# How a Nanobody Meets Thioredoxin

Target, bacterial thioredoxin: MKILKFEKDNCPSCNMVEVFLSQHDHIQVEKVNPFEAPKMATSYQIASVPVTILLDDNGQEVKRSIGYKPEELEAIVSEFAQV

Starting binder, a nanobody numbered sequentially along its chain: QVQLQESGGGLVQAGGSLRLSCAASERLSRIDDVGWFRQAPGREREFLAQIEISSGSTYYAESVKDRTTISRDNAKNTVYLEMNNLNADDTGIYFCAAYVPDPDDPYIGHLYWGQGTQVTVSS

A model of the two together, with the target as the first chain:
């Protein structure tokens, strides 16, 4: 499983998501700036940031959370096996 | 909903200059950032320049910083891109883009793209 985090520089709510995710050392996160990767943004229908997407091992989307919503982010993180 | 419209493209000779406009449908004060990008045929989209509307701070891609200026006119709701010393590698579609805070959720920022304007540099 892997997390795609869509973000940009100078984005306070993107930083709040980063702080939340950084408290979990068992998760795998790839960061994407949709302005620098428009094809990837289009593929996942990204129209805002931050967006946090949980992918399965086949690269298929399982869940997403838009903005900073701790309950949704916890649900995403809980899909990973804990240490 | 923010609409962006680029203008000022067309045919230019090598060594010439361009001045593009990005007109916004909303007051610029509602927009956090405006950036300019370009896409040559068969290539990925490339960052050129960005302006933070409230501060006026500007940022440039290293490859173009010596010949490029981004600016704004708040009264006209318009952001400009000026580029000098054009060459054939500058041919492509030029897009502006905006990052706009959600009016109801402070944790969401929306992304908007213009439709683009073609710039063709004769070699």
């Amino acid at each position: 499983m892997k997390i795609l985090k869509f973000e940009k520089d100078n984005c306070p709510s993107c930083n709040m998501v980063e702080v939340f995710l950084s408290q979990h050392d068992h998760i795998q996160v790839e960061k994407v700036n949709p302005f620098e990767a428009p094809k990837m943004a289009t593929s996942y229908q990204i129209a805002s940031v931050p967006v946090t997407i949980l992918l399965d091992d086949n690269g298929q989307e399982v869940k997403r959370s838009i903005g900073y919503k701790p309950e949704e982010l916890e649900a995403i993180v809980s899909e990973f096996a804990q240490v | 909903q923010v609409q962006l419209q680029e203008s000022g493209g067309g045919l230019v000779q090598a060594g010439g200059s361009l001045r593009l406009s990005c007109a916004a449908s909303e007051r610029l004060s509602r927009i956090d950032d405006v950036g300019w990008f370009r896409q040559a045929p068969g290539r990925e989209r490339e960052f050129l320049a960005q302006i933070e509307i409230s501060s006026g701070s500007t940022y440039y891609a290293e490859s173009v910083k010596d010949r490029t200026t981004i600016s704004r006119d708040n009264a006209k709701n318009t952001v400009y891109l000026e580029m000098n010393n054009l060459n054939a590698d500058d041919t492509g579609i030029y897009f502006c883009a905006a990052y706009v805070p959600d009016p109801d959720d402070p944790y969401i920022g929306h992304l908007y793209w213009g439709q683009g304007t073609q710039v063709t540099v004769s070699s």

Nothing here was measured in a laboratory: the structures are computed, and each effect is called from how well a structure prediction model scores the interface.

Design 1. Should Asp33Tyr + Tyr107Ile, one edit in CDR1 and one in CDR3, go into the affinity-maturation round? Prediction: No; the pair seems to undermine binding badly. In the starting design, the binder's Asp33 forms a salt bridge with the target's Lys8. Tyr107 lies against the target's Ser13, Met16, Gly67 and Tyr68, and its backbone hydrogen-bonds to Ser13. With both edits the model finds no placement it trusts, so there are no new contacts to read. One likely factor is that tyrosine at 33 has no negative charge to offer Lys8, but the pair cannot show which edit does the harm. The starting design remains the best design so far.

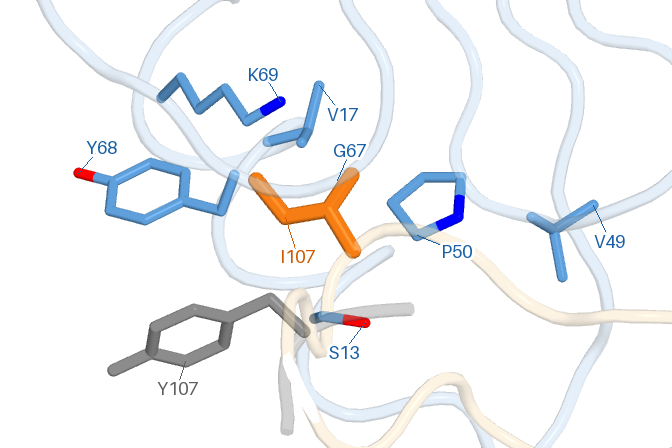
Close-up of Tyr107Ile laid onto the earlier design's pose, with the old side chain gray, the new one orange and target residues, among them Ser13, Gly67 and Tyr68, blue. Throughout, dashed lines are the polar contacts of just the one model drawn; some don't hold up in repeat predictions, and the text doesn't count them.

Design 2. Does Ala97Trp + Tyr99Glu, both in CDR3, push the binder's affinity up or down? Prediction: Neither direction, it seems. Ala97 touches the target's Phe35, and Trp97 reaches Lys8 as well. Tyr99 sits against Lys8 and Val49; Glu99 gives up Val49 but gains a salt bridge with Lys8. A new charge pair traded for a lost hydrophobic contact may roughly balance, though the two edits cannot be judged separately. Neither is carried forward.

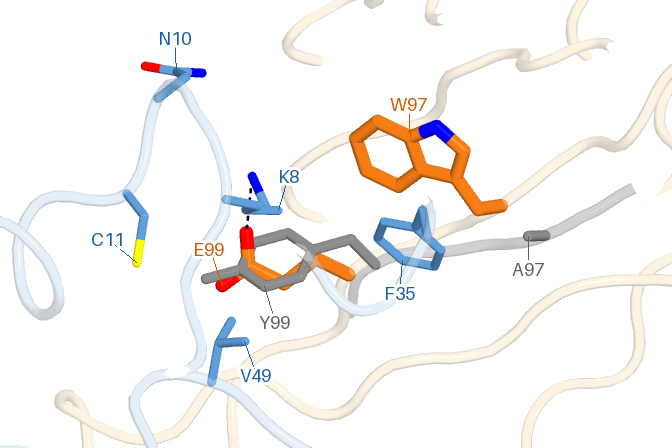
Close-up of Tyr99Glu and Ala97Trp, with the target's Lys8, Phe35 and Val49 among the residues drawn.

Design 3. Determine whether binding rises after Tyr107Asp + Ile108Arg, neighboring edits in CDR3. Prediction: No, it falls a long way. Before the edits, Tyr107 covers the target's Ser13, Met16, Gly67 and Tyr68, while Ile108 meets Ile66, one hydrophobic side chain against another. Afterwards the model cannot settle on a docked arrangement. Putting charge where Ile108 met a hydrophobic partner probably contributes, but Tyr107 changes too, so the blame stays shared. The best design so far is still the starting one.

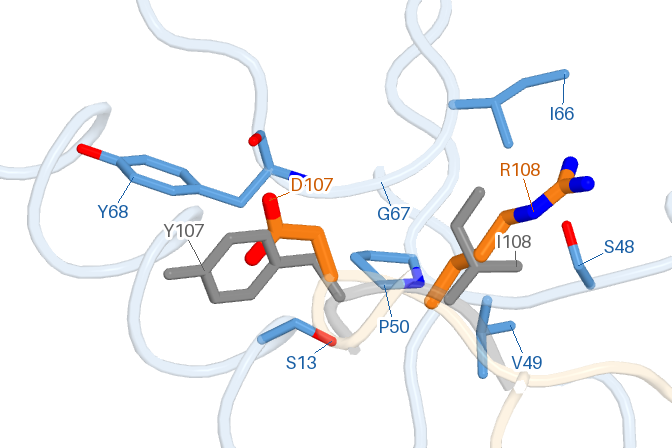
Close-up of Tyr107Asp and Ile108Arg, with the target's Ser13, Ile66, Gly67 and Tyr68 among the residues drawn.

Design 4. Should Tyr107Ile, this time on its own, go into the affinity-maturation round? Prediction: No; it seems to undermine binding severely. This single edit is enough to leave the model without a trustworthy pose, so the contacts of Tyr107 with the target's Ser13, Met16, Gly67 and Tyr68 can no longer be counted on. Isoleucine is hydrophobic but has no aromatic ring, which suggests that greasiness alone does not meet the need here. The edit is dropped.

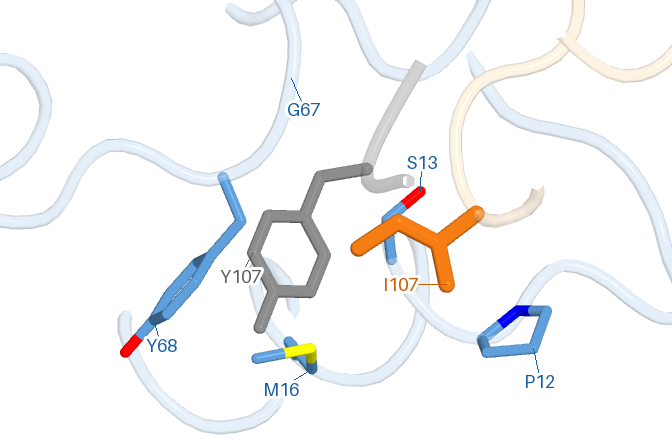
Close-up of Tyr107Ile, with the target's Ser13, Met16, Gly67 and Tyr68 among the residues drawn.

Design 5. Would you expect Tyr99Asp, a single CDR3 edit, to move the binder's affinity up or down? Prediction: Up, by a clear step. Tyr99 touches the target's Lys8 and Val49. Asp99 loses Val49, stays against Lys8 and adds a salt bridge to it. The likely reason is charge: a negative side chain suits a positively charged lysine. Since nothing else changes, the predicted gain belongs to this edit. Tyr99Asp is carried forward, and the design that holds it becomes the best design so far.

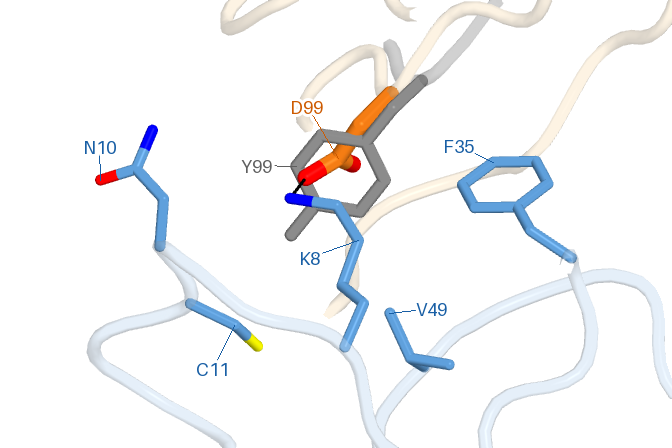
Close-up of Tyr99Asp, with the target's Lys8, Phe35 and Val49 among the residues drawn.

Design 6. Determine whether binding rises after Glu52Arg + Gly109Val, the first in CDR2 and the second in CDR3. Prediction: No, it stays about flat. Glu52 touches the target's Asn10 and hydrogen-bonds with it; Arg52 instead brings a positive charge close to the target's Lys8, also positive. At 109, the backbone-to-backbone hydrogen bond with the target's Val49 survives the change to valine. Like charges should repel, so a small cost at 52 may be offset at 109, but the pair cannot confirm it. Neither edit is kept.

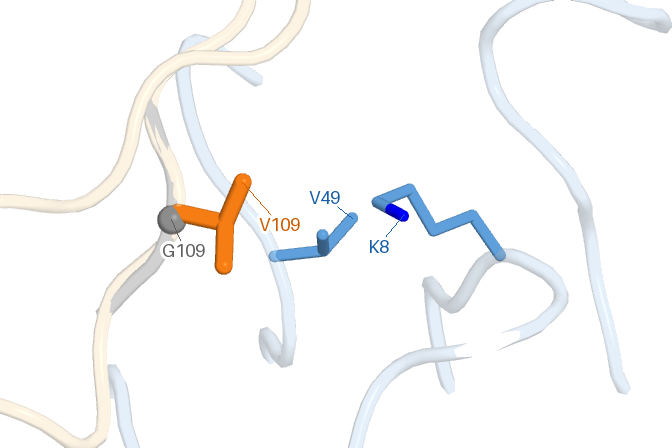
Close-up of Gly109Val, with the target's Lys8 and Val49 drawn.

Design 7. Is Ile108Ser, a lone CDR3 edit, worth taking into the affinity-maturation round? Prediction: No; it seems to weaken binding drastically. Ile108 rests against the target's Ile66, and with serine in its place the model loses any dependable pose. Serine is smaller and polar, a poor substitute for isoleucine beside a hydrophobic partner, which is the probable reason. Here the effect can be assigned to position 108 alone. The best design so far is unchanged.

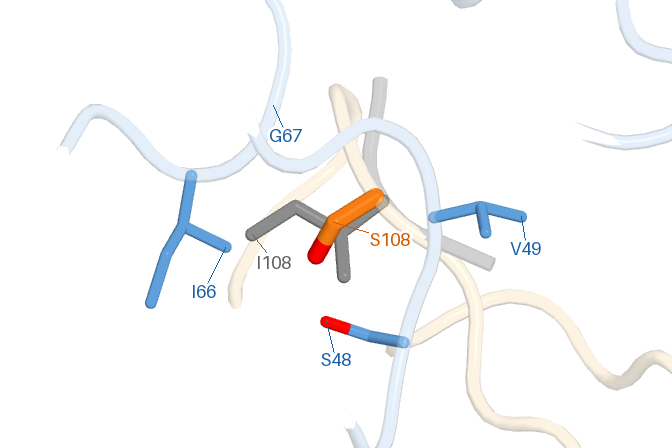
Close-up of Ile108Ser laid onto the earlier design's pose, with the target's Val49, Ile66 and Gly67 among the residues drawn.

Design 8. Up or down: which way does Tyr107Asp + Leu111Phe, both in CDR3, push the binder's affinity? Prediction: Down, and far. Leu111 nestles among the target's Pro34, Phe35, Ala47, Ser48 and Val49 and shares a backbone-to-backbone hydrogen bond with Ala47. Tyr107 holds its usual place at Ser13, Met16, Gly67 and Tyr68. With both changed, no reliable pose emerges. Losing the aromatic ring at 107 probably matters; whether phenylalanine at 111 is harmful by itself remains open. Both edits are set aside.

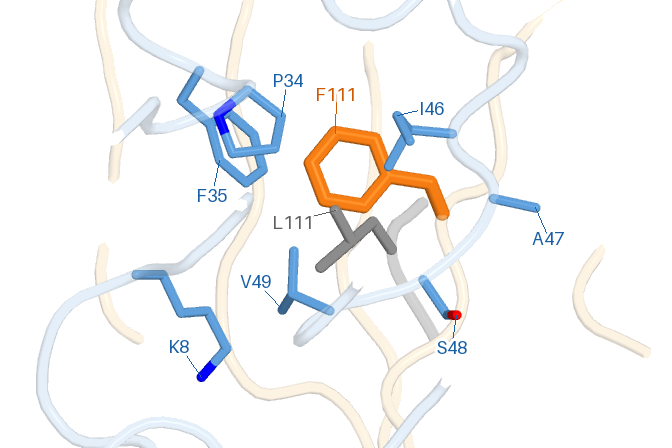
Close-up of Leu111Phe, with the target's Pro34, Phe35, Ala47 and Val49 among the residues drawn.

Design 9. Determine whether binding rises after Glu52Lys + Tyr107Asp, in CDR2 and CDR3. Prediction: No, it falls steeply. This time the model does offer contacts to compare. Lys52 only grazes the target's Asn10, where Glu52 had a hydrogen bond. Asp107 keeps the backbone hydrogen bond to the target's Ser13 and still touches Ser13 and Tyr68, but Met16 and Gly67 are lost. The smaller, charged aspartate likely covers this surface less well than tyrosine, though Lys52 may share the blame. The best design so far stands.

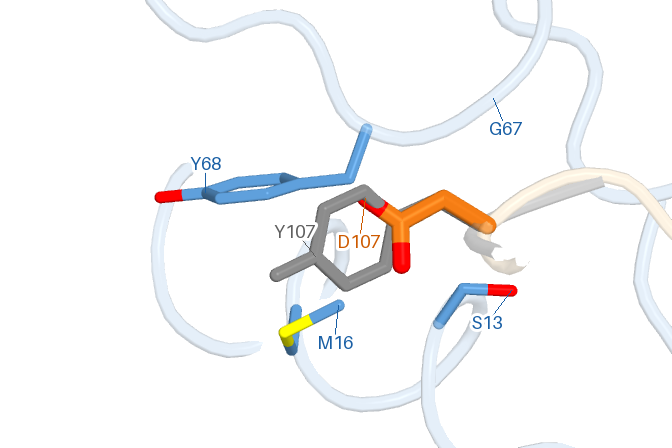
Close-up of Tyr107Asp, with the target's Ser13, Met16, Gly67 and Tyr68 drawn.

Design 10. Should Asp105Trp + His110Trp, two CDR3 edits, join the affinity-maturation round? Prediction: No; together they seem to damage binding heavily. Neither original residue does much at the interface: Asp105 just brushes the target's Lys69, and His110 has only slight contact with Ala47 and Ser48. Yet with two tryptophans the model has no pose it can stand behind. Their bulk may be hard to fit, but the design does not reveal which one is the problem. Neither is carried forward.

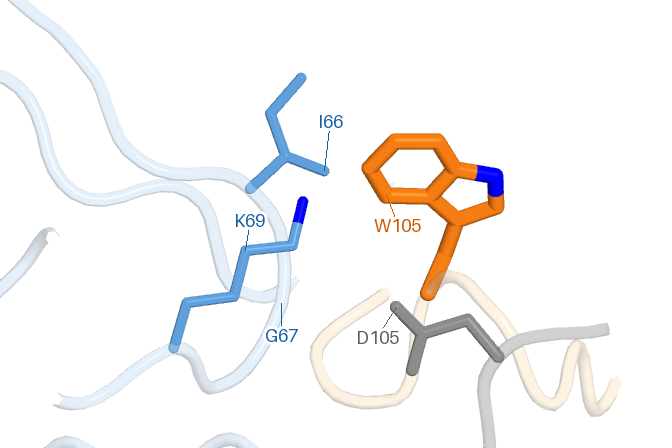
Close-up of Asp105Trp laid onto the earlier design's pose, with the target's Ile66, Gly67 and Lys69 drawn.

Design 11. What is your opinion of Ala97Gly + Gly109Glu, both in CDR3: does affinity go up or down? Prediction: Up, by a wide margin. The visible changes are modest. Gly97 has only a faint contact with the target's Phe35, where Ala97 had a fuller one. Glu109 keeps the backbone-to-backbone hydrogen bond with the target's Val49, and the binder's Asp33 now also touches Asn10. These contacts do not account for so large a gain, and the two edits cannot be credited separately. Both are carried forward alongside Asp99, giving a new best design so far.

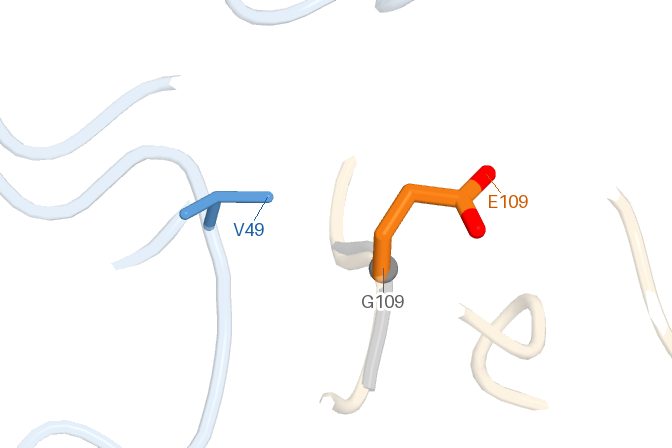
Close-up of Gly109Glu, with the target's Val49 drawn.

Design 12. Determine whether binding rises after Asp33Leu + Asp99Arg, in CDR1 and CDR3. Prediction: No, it falls sharply. Asp33 and Asp99 both form salt bridges with the target's Lys8, and Asp33 also hydrogen-bonds with Asn10. The edits remove both negative charges and add a positive one, and the model no longer commits to a pose. Repulsion between arginine and Lys8 is a plausible reason, but the separate costs cannot be told apart. Both aspartates stay in the best design so far.

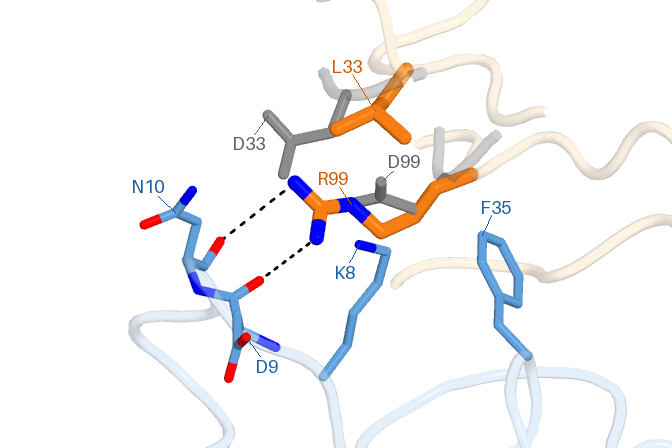
Close-up of Asp99Arg and Asp33Leu, with the target's Lys8, Asn10 and Phe35 among the residues drawn.

Design 13. Does Asp105Tyr, alone in CDR3, deserve a place in the affinity-maturation round? Prediction: No; it seems to undermine binding by a large amount. On contacts alone this is surprising. Asp105 merely skims the target's Lys69, whereas Tyr105 sits firmly against it and its side chain hydrogen-bonds to the backbone of the target's Tyr68. The one listed loss is the contact between the binder's Tyr107 and the target's Gly67. Removing a negative charge near Lys69 may hurt, but the contacts do not explain a drop this size. Asp105 is retained.

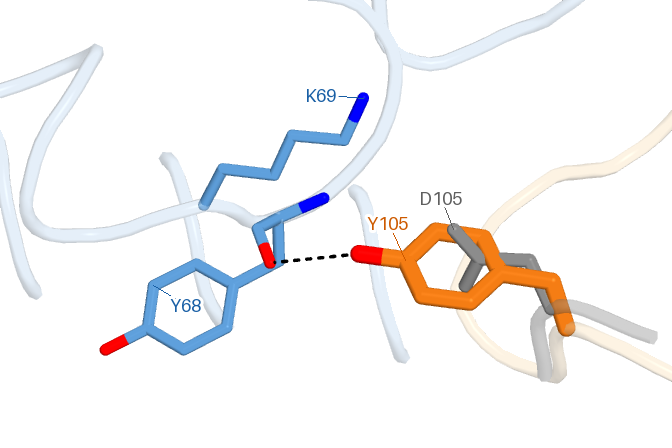
Close-up of Asp105Tyr, with the target's Tyr68 and Lys69 drawn.

Design 14. Which way does Asp99Asn, a single CDR3 edit, send the binder's affinity, up or down? Prediction: Down, by a large step. Asn99 still touches the target's Lys8, but the salt bridge is gone. Elsewhere, the binder's Asp33 loses its contact with the target's Asn10, and Glu52 loses its hydrogen bond to that same residue. Asparagine is close to aspartate in size but neutral, so the missing charge is the likeliest cause. The best design so far keeps Asp99.

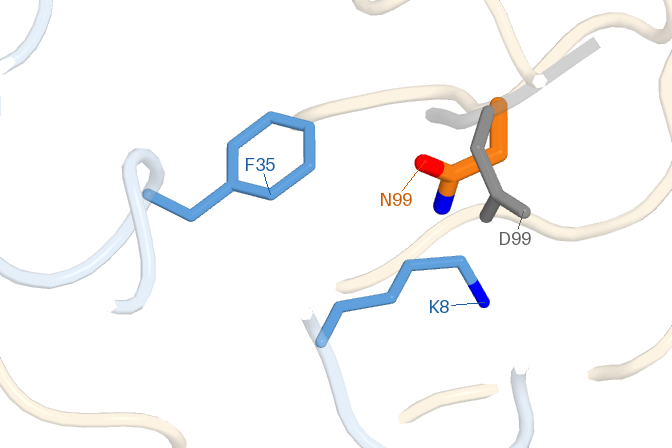
Close-up of Asp99Asn, with the target's Lys8 and Phe35 drawn.

Design 15. Determine whether binding rises after Asp33Glu + Tyr107Phe, conservative edits in CDR1 and CDR3. Prediction: No, it falls, plainly though not drastically. Glu33 keeps the salt bridge with the target's Lys8 and the hydrogen bond with Asn10. Phe107 keeps every contact tyrosine had, including the hydrogen bond to Ser13, which comes from the binder's backbone. The only listed loss is the hydrogen bond between the binder's Glu52 and the target's Asn10. That leaves the decline largely unexplained, and neither edit can be singled out. Both are dropped.

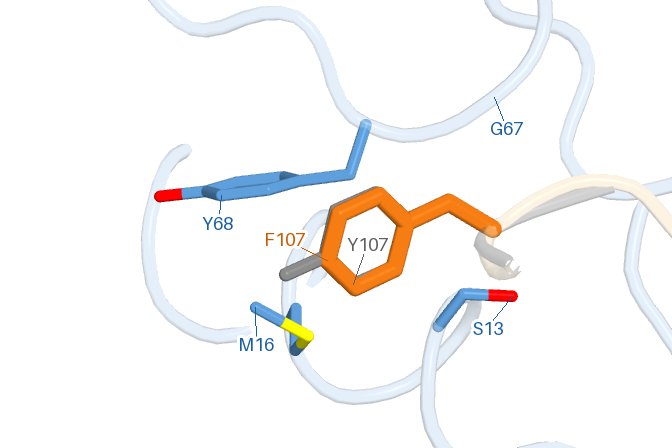
Close-up of Tyr107Phe, with the target's Ser13, Met16, Gly67 and Tyr68 drawn.

Design 16. Should Asp99Phe + Glu109Val, both in CDR3, go into the affinity-maturation round? Prediction: Yes; the pair seems to boost binding clearly. Phe99 gives up the salt bridge with the target's Lys8 but touches Lys8, Pro34, Phe35 and Val49. Val109 keeps its backbone hydrogen bond with the target's Val49 and now lies against that residue too. The pose shifts, and the binder's Asp32 forms a salt bridge with Lys8, while Asp33 lets go of Asn10. A large aromatic side chain probably suits this hydrophobic patch, with Asp32 making up for the lost charge. The credit belongs to the pair, and both edits are carried forward into a new best design so far.

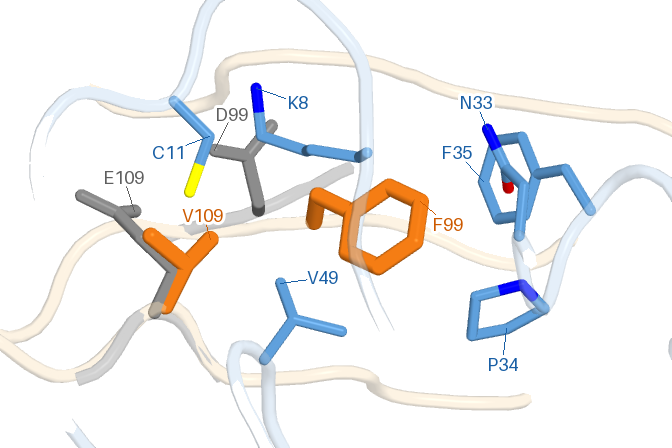
Close-up of Asp99Phe and Glu109Val, with the target's Lys8, Pro34, Phe35 and Val49 among the residues drawn.

Design 17. Up or down: where does Phe99Val, a lone CDR3 edit, take the binder's affinity? Prediction: Down, very far. Val99 still touches the target's Lys8 and Phe35 but loses Pro34 and Val49. The binder's Asp32 also loses its salt bridge with Lys8, and Phe37 its contact with Pro38. New contacts from His110 to the target's Ser48, and from Leu111 to Ser48 and Val49, do not make up the difference. Valine is smaller and not aromatic, so it probably fills this patch poorly. Phe99 stays.

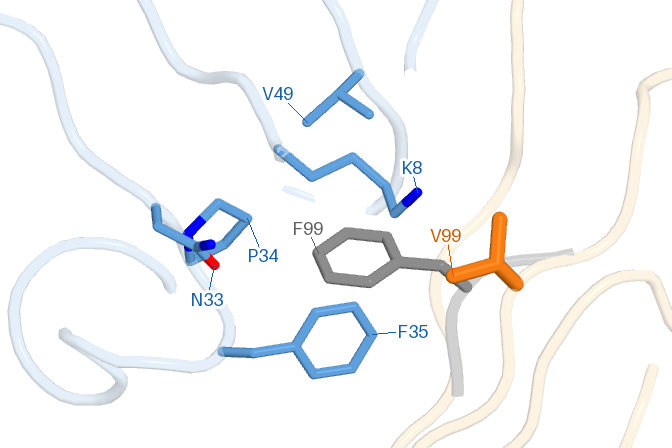
Close-up of Phe99Val, with the target's Lys8, Pro34, Phe35 and Val49 among the residues drawn.

The best design overall is therefore the one from Design 16. Relative to the start it carries Ala97Gly, Tyr99Phe and Gly109Val, and it is predicted to bind far better.

Final binder: QVQLQESGGGLVQAGGSLRLSCAASERLSRIDDVGWFRQAPGREREFLAQIEISSGSTYYAESVKDRTTISRDNAKNTVYLEMNNLNADDTGIYFCGAFVPDPDDPYIVHLYWGQGTQVTVSS

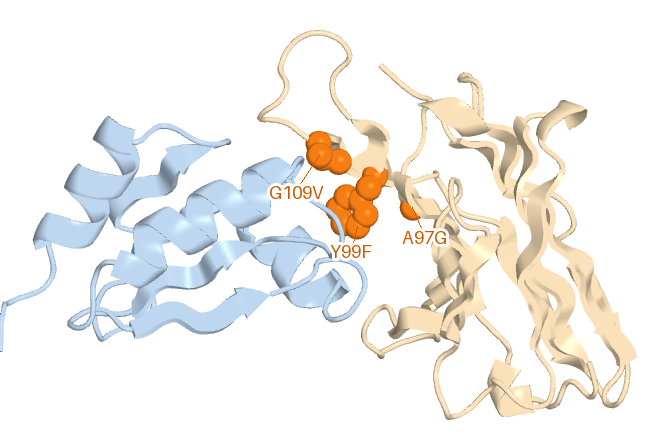
The whole final complex, with the target pale blue, the binder pale orange and the side chains that differ from the start shown as orange spheres.

What does this target want from a binder? The predictions favor negative charge facing the target's Lys8, supplied in the final design by Asp32 and Asp33. Every replacement of Asp33 came with a second edit, so its own weight is uncertain. Position 99 can work in two ways: aspartate, which pairs with Lys8, or phenylalanine, which spreads over Pro34, Phe35 and Val49. Asparagine and valine, each tested alone, do neither well.

Tyrosine is favored at 107, against Ser13, Met16, Gly67 and Tyr68. Isoleucine fails there by itself, aspartate fails in every pair that includes it, and phenylalanine appears only in a milder decline shared with another edit. Position 108 calls for a hydrophobic side chain beside Ile66, and serine is best avoided. Asp105 is worth keeping despite its slight contact, since tyrosine alone costs a great deal there.

Position 109 looks permissive: glycine, glutamate and valine all preserve the backbone hydrogen bond with Val49, though none was swapped in alone. Glycine at 97 is part of the best design, but its own share is unknown. Leu111, set among Pro34 and Ala47, is a sensible residue to leave in place, as its only replacement was tried alongside a damaging edit at 107. At 52, glutamate can hydrogen-bond with Asn10, while the evidence against lysine or arginine is mixed. Overall, the predictions favor acids near Lys8, a broad aromatic over the Pro34, Phe35 and Val49 patch, and caution wherever a change would remove the ring at 107 or the hydrophobic side chain at 108.